A leucine on a helix of the target, a 4Fe-4S ferredoxin-type domain-containing protein, sits at the center of the site covered by this 94-residue minibinder. The structures and effects on binding described here are computed, so treat them as plausible estimates rather than measurements.

Target sequence: MNKGQKVNIEKEKCKSCGYCIHFCNKGNLSLSKAVNTRGYLYIEFNDKENKCNSCALCALMCPEAAIEVYKEEKK

Starting binder: SNLARLVVAMVESTSSMSRMIDALLIAARAGDPYAFRAAQAVIAHRPDGLAERYRRLYRRFVRENARRIRGVGDSPDAMRDLMLRMAEFFRENQ

Backbone model:
Amino acid sequence: MNKGQKVNIEKEKCKSCGYCIHFCNKGNLSLSKAVNTRGYLYIEFNDKENKCNSCALCALMCPEAAIEVYKEEKK
Amino acid sequence: SNLARLVVAMVESTSSMSRMIDALLIAARAGDPYAFRAAQAVIAHRPDGLAERYRRLYRRFVRENARRIRGVGDSPDAMRDLMLRMAEFFRENQ
């Protein structure tokens, strides 16, 4: 469920490189416990503390272009 | 945005790595990370070998610039500088 999230990860494009986790200064990204259909652990976004500022560094650093960032997440 | 559509069209209309890098430079100079990422997404999913060449340059840039990337934070000026450095790196090393 990605309702209202500032960061959306397209699970099937992700290849588990970890760049987004490494470069997110807010700690909002982590590896999932499940794999996508290609066998890769994909990345999950969690912003429980509402720390994400939509800087989009995670998206810029994704070599698979699997990440989309929105300025507004309302809803 | 109009710029994102322009740079995507540039990337889609060519098989030249140099021209695709020019599209990235246009977005970087404008300070438009949305347009930059839109162009990247097209390049990264090309069905020809250009996508793999791009990804090799990309991974090399990340490896050599990890501290600079980590230091960008939420600064729009630092993001613009990073995009410029990425695109210039690609141009110089393609």

That leucine is the target's L60, surrounded by side chains from binder helices 3 and 5. Binder helix 4 lies across the target's Y19, F23 and M61. Each variant is compared with the parent, the best design so far, and a mutation carries forward only when its variant becomes the parent.

We begin with V62W in binder helix 4, where the valine rests against the target's Y19 and F23. Predicted affinity falls. The variant has no reliably modelled binding position, perhaps because tryptophan is too bulky to sit beside these rings.

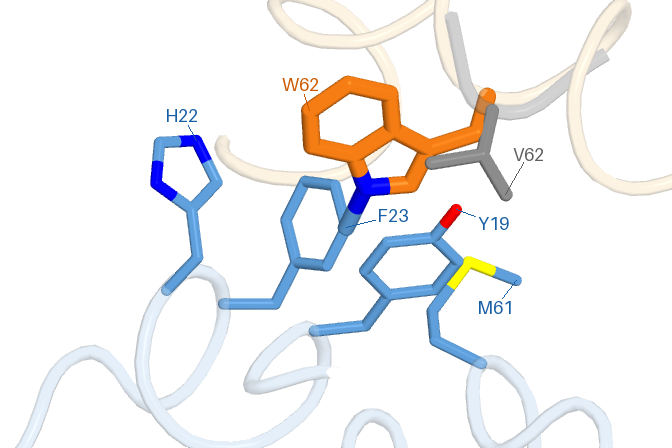
V62W near target Y19, H22, F23 and M61, with the old side chain gray, the new one orange and target residues blue. The close-ups each come from a single predicted structure, whose polar contacts are dashed; the text follows the consensus of the predictions, so the two can differ.

R37I, in helix 3, replaces an arginine that lies against the target's A59 and L60. The mutation is predicted to strengthen binding, and this variant becomes the parent. Isoleucine keeps the same partners, while binder Y34 now reaches target V69 and K71, and binder R59 reaches target P63. A branched hydrocarbon probably suits this nonpolar patch better than a long, charged side chain.

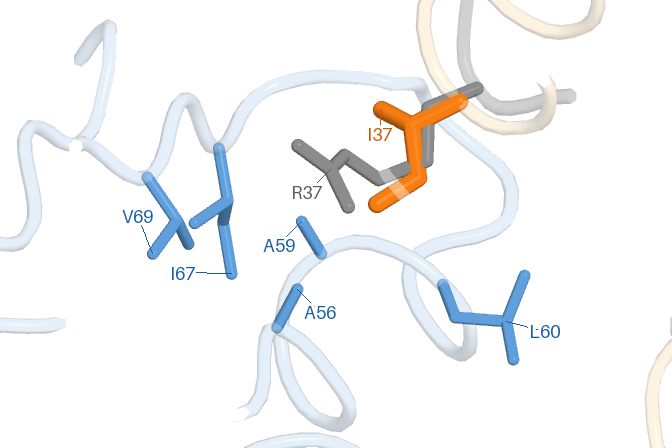
R37I with target A56, A59, L60, I67 and V69.

In helix 5, L82S changes a leucine that contacts the target's L60. Predicted affinity is far lower, and no dependable pose emerges. Small, polar serine likely leaves a gap in the hydrophobic cover around the target leucine.

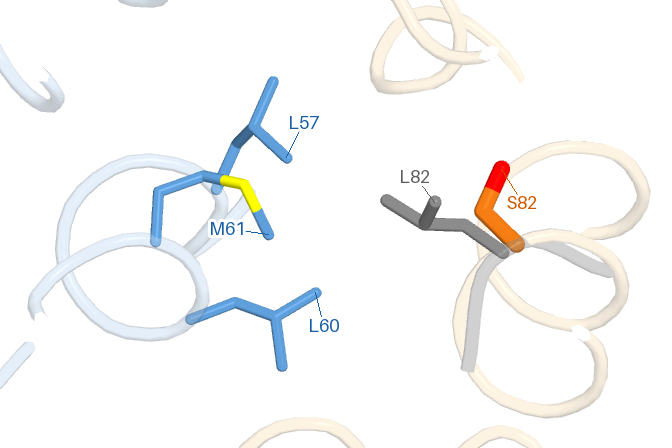
L82S overlaid on the parent's pose, with target L57, L60 and M61.

V62L adds a carbon to the binder valine that meets the target's Y19 and F23. Predicted affinity is about the same, so the parent stays. Leucine touches target Y19 and M61 instead, and elsewhere binder Q40 gains a hydrogen bond to the backbone of target L60 while binder M79 loses touch with that residue. The gains and losses may cancel.

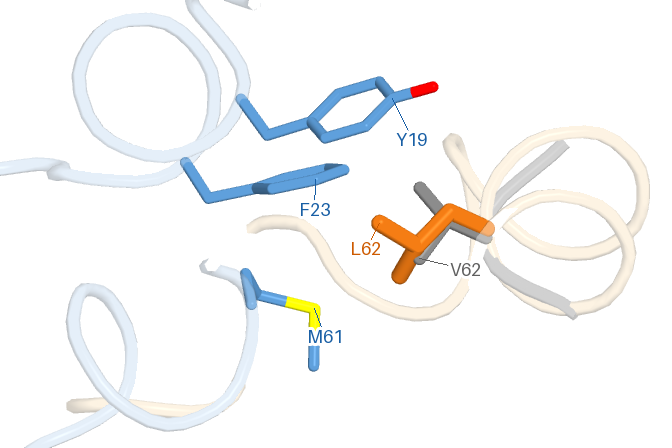
V62L beside target Y19, F23 and M61.

L82R puts an arginine in place of the helix 5 leucine next to the target's L60. The calculation strongly disfavors it and cannot place the binder with confidence. Arginine has the length that serine lacks, so together they suggest that this position needs nonpolar character, whether for the interface or for the binder's own fold.

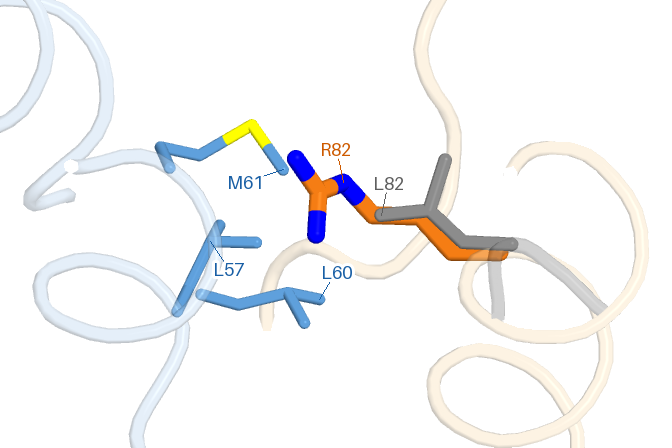
L82R overlaid on the parent's pose, near target L57, L60 and M61.

P33M alters a helix 3 proline that only grazes the target's C55 and A56. This variant is predicted to bind worse. Methionine settles against target A56, and binder R59 gains target Y19, but the Y34 and R59 contacts that arrived with R37I disappear. A closer local contact may come at the cost of the surrounding fit.

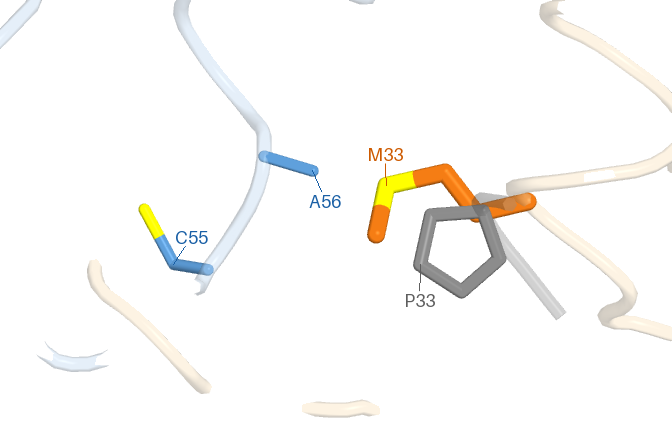
P33M next to target C55 and A56.

Y58H lies in helix 4, where the tyrosine hydrogen bonds to the target backbone at L60, M61 and C62 and presses against M61, C62 and P63. Predicted affinity rises sharply, making this the new parent. Histidine retains that packing and, of the hydrogen bonds, only the one to L60, whose backbone now also bonds to binder Q40. The smaller ring may fit this stretch of backbone with less strain. Notice that a longer list of hydrogen bonds need not mean a better design.

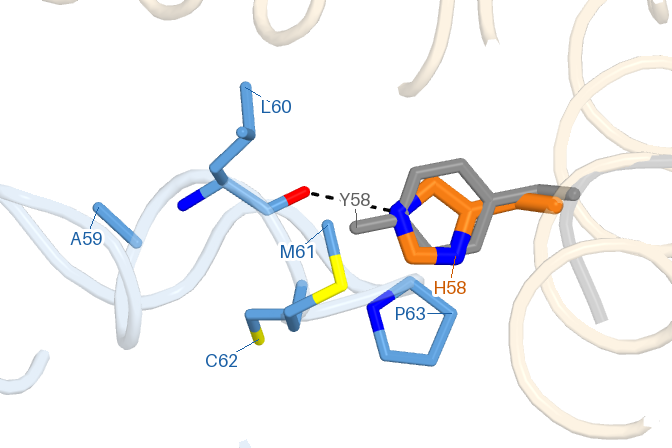
Y58H along the target stretch from A59 to P63.

V62M tries a flexible side chain where the binder's valine touches target Y19 and F23. Predicted binding is essentially unchanged, and valine stays. Methionine reaches target Y19, M61 and P63 but gives up F23, apparently another even exchange.

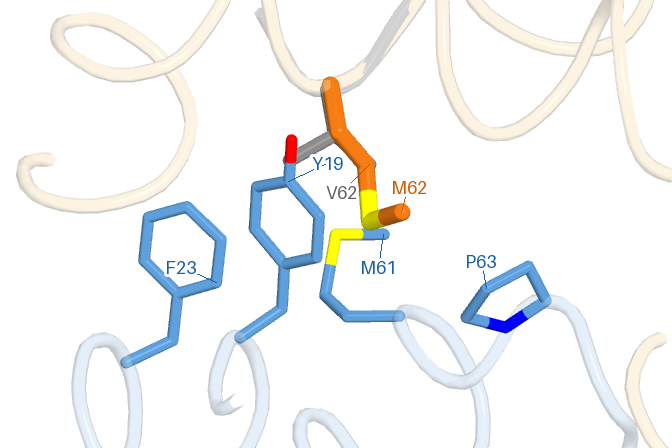
V62M among target Y19, F23, M61 and P63.

In the loop after helix 4, G73P replaces a glycine that brushes the target's N25. The calculation has no clear preference, so the parent is kept. Proline finds no stable partner on the target. Binder Q40 loses its backbone hydrogen bond and binder A66 leaves target F23, and the contacts do not explain why this costs so little.

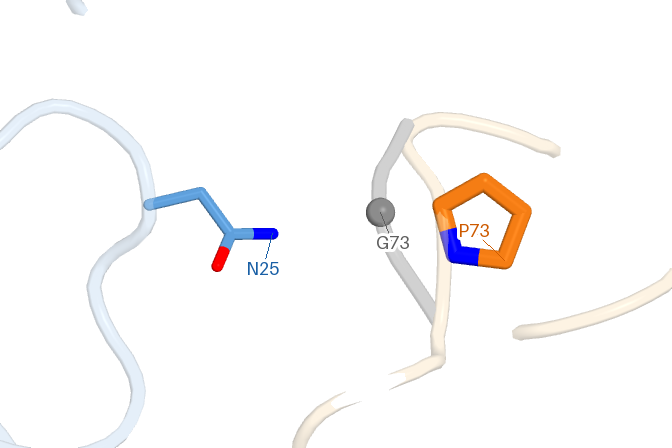
G73P near target N25.

V62F brings an aromatic ring to the binder position where valine lies against target Y19 and F23. Predicted affinity is lower, despite some added contacts from helix 3. Phenylalanine touches target Y19 and M61, just as leucine does, so its partners alone do not explain the result. Taken with tryptophan, it suggests that this spot accommodates aliphatic chains more easily than large, rigid rings.

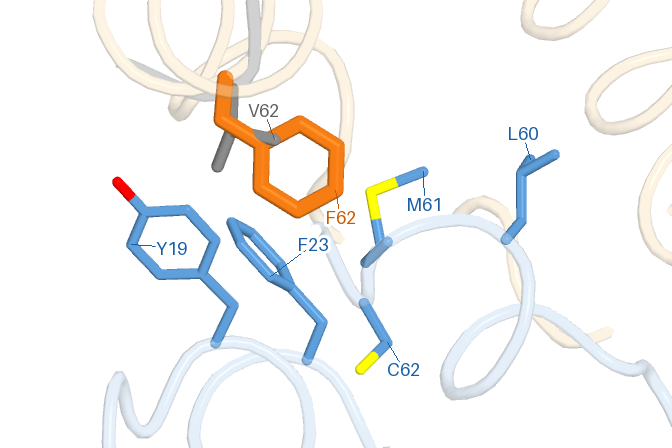
V62F with target Y19, F23, L60, M61 and C62.

Farther along helix 4, I69F enlarges an isoleucine nestled among the target's F23, L57 and M61. The mutation is predicted to weaken binding greatly, and the modelled complex becomes uncertain. Both side chains are hydrophobic, so the likely problem is shape: the ring may not fit the space that isoleucine fills.

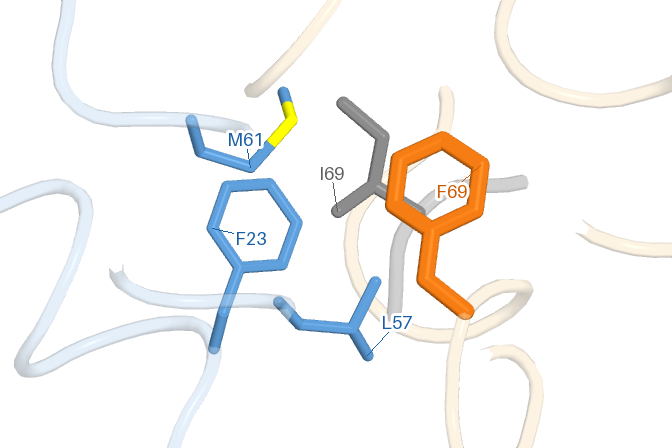
I69F among target F23, L57 and M61.

V72A trims a valine at the end of helix 4 that has only marginal contact with the target's L57. Predicted affinity holds about level, and the parent stands. Alanine is just as peripheral, while binder D74 switches its hydrogen bond from target N53 to N25. The side chain at position 72 seems to contribute little.

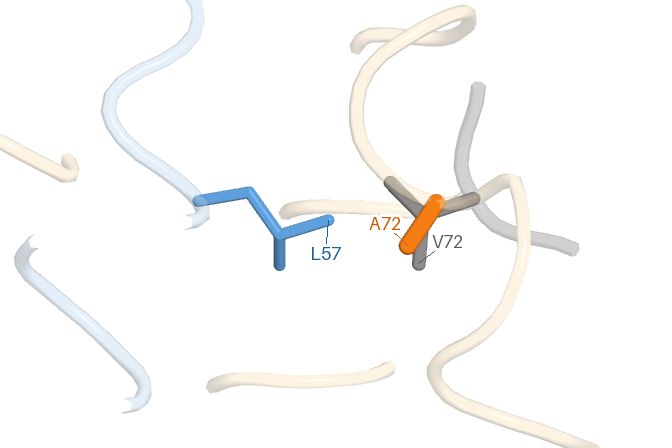
V72A beside target L57.

Back in helix 3, A41R lengthens an alanine that scarcely reaches the target's A65. Predicted affinity is higher, and the variant takes over as parent. Arginine forms salt bridges with target E10 and E68, hydrogen bonds to the backbone of A65, and lies along A65 and E68. Binder Q40 and H45 also gain contacts. The likely benefit is a positive charge delivered to acidic groups beyond alanine's reach.

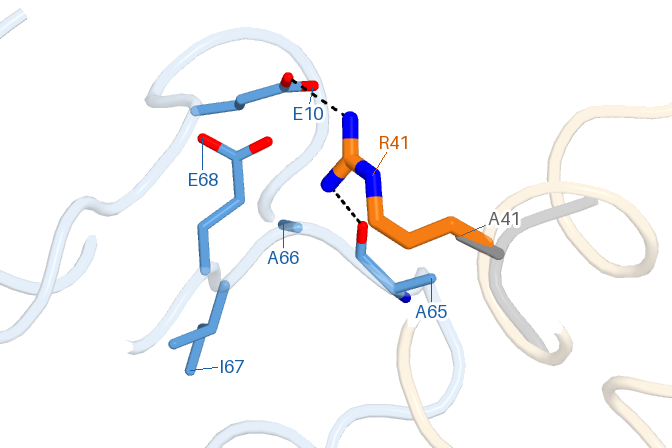
A41R with target E10 and A65 through E68.

R59I removes a helix 4 arginine that leans on the target's P63 and forms a salt bridge with its E64. The predicted effect is neutral, so arginine remains. Isoleucine keeps the P63 contact without the salt bridge. That charge pair may be worth little overall, as is common when water competes for both partners.

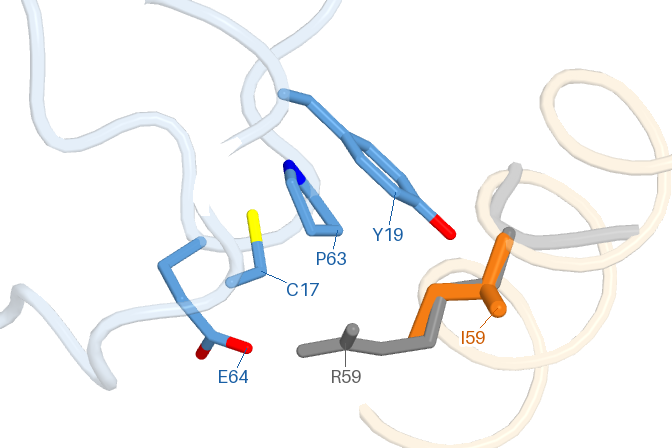
R59I near target C17, Y19, P63 and E64.

R41M substitutes a long, uncharged side chain for the binder arginine paired with target E10 and E68. Predicted affinity falls. Methionine still lies along target A65 and E68, but the salt bridges and backbone hydrogen bond are gone, and binder Q40 and L82 no longer pack against target L60. This supports the inference that arginine's charged tip matters beyond its length.

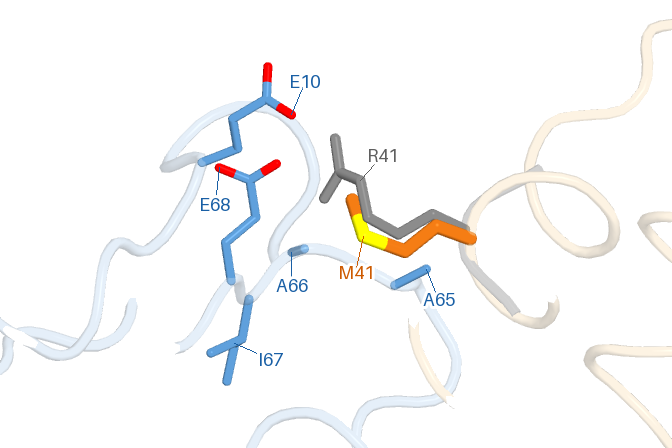
R41M with target E10 and A65 through E68.

In helix 5, M83Y replaces a methionine that sits against the target's L60. The variant is predicted to bind far worse. Tyrosine still touches L60, but packing is lost between binder Q40, A66 and M86 and target L60, F23 and M61, respectively. The stiff ring may nudge the binder out of its close fit.

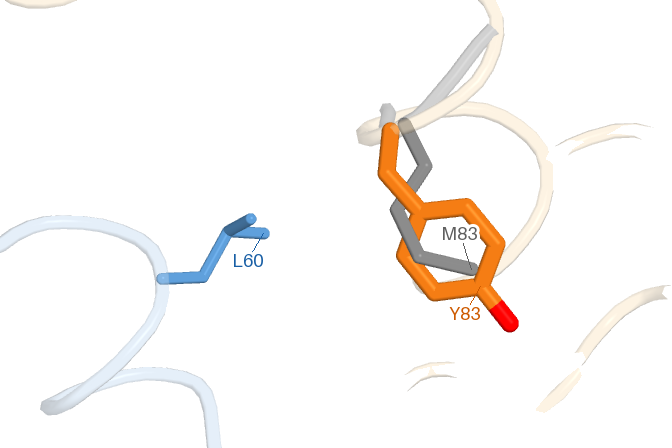
M83Y beside target L60.

The best design overall combines R37I, A41R and Y58H. It has a confidently modelled interface and is predicted to bind far better than the starting binder.

Final sequence: SNLARLVVAMVESTSSMSRMIDALLIAARAGDPYAFIAAQRVIAHRPDGLAERYRRLHRRFVRENARRIRGVGDSPDAMRDLMLRMAEFFRENQ

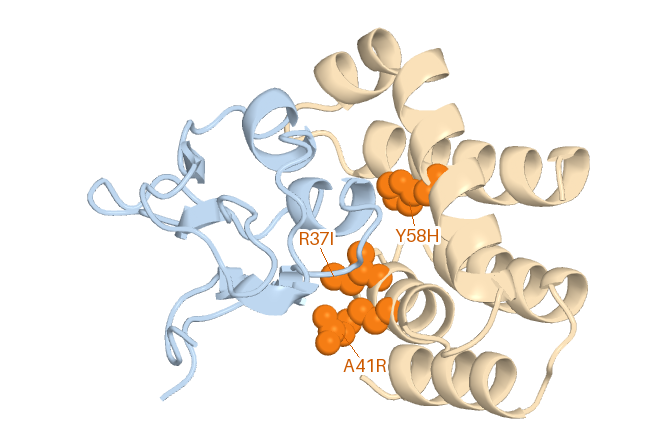
The whole final complex, with the target pale blue, the binder pale orange and side chains that differ from the start as orange spheres.

For this target, the predictions favor a snug hydrophobic enclosure around its L60, built from binder F36, I37, L82, M83 and M86. Isoleucine is preferred to arginine at 37, while serine or arginine at 82 and tyrosine at 83 are strongly disfavored. Over the target's Y19, F23, L57 and M61, they favor aliphatic binder residues: isoleucine at 69, and valine, leucine or methionine at 62. Every aromatic replacement tried at those positions lowers predicted affinity.

Around this core, the predictions favor well-placed polar groups: histidine rather than tyrosine at binder position 58, bonding to the backbone of target L60, and arginine at 41, reaching target E10 and E68. Binder positions 59, 72 and 73 tolerate the mutations tried, whereas 33 is better left as proline than changed to methionine. The calculations thus argue for keeping the center nonpolar and uncrowded, and for putting positive charge where it meets that pair of target glutamates.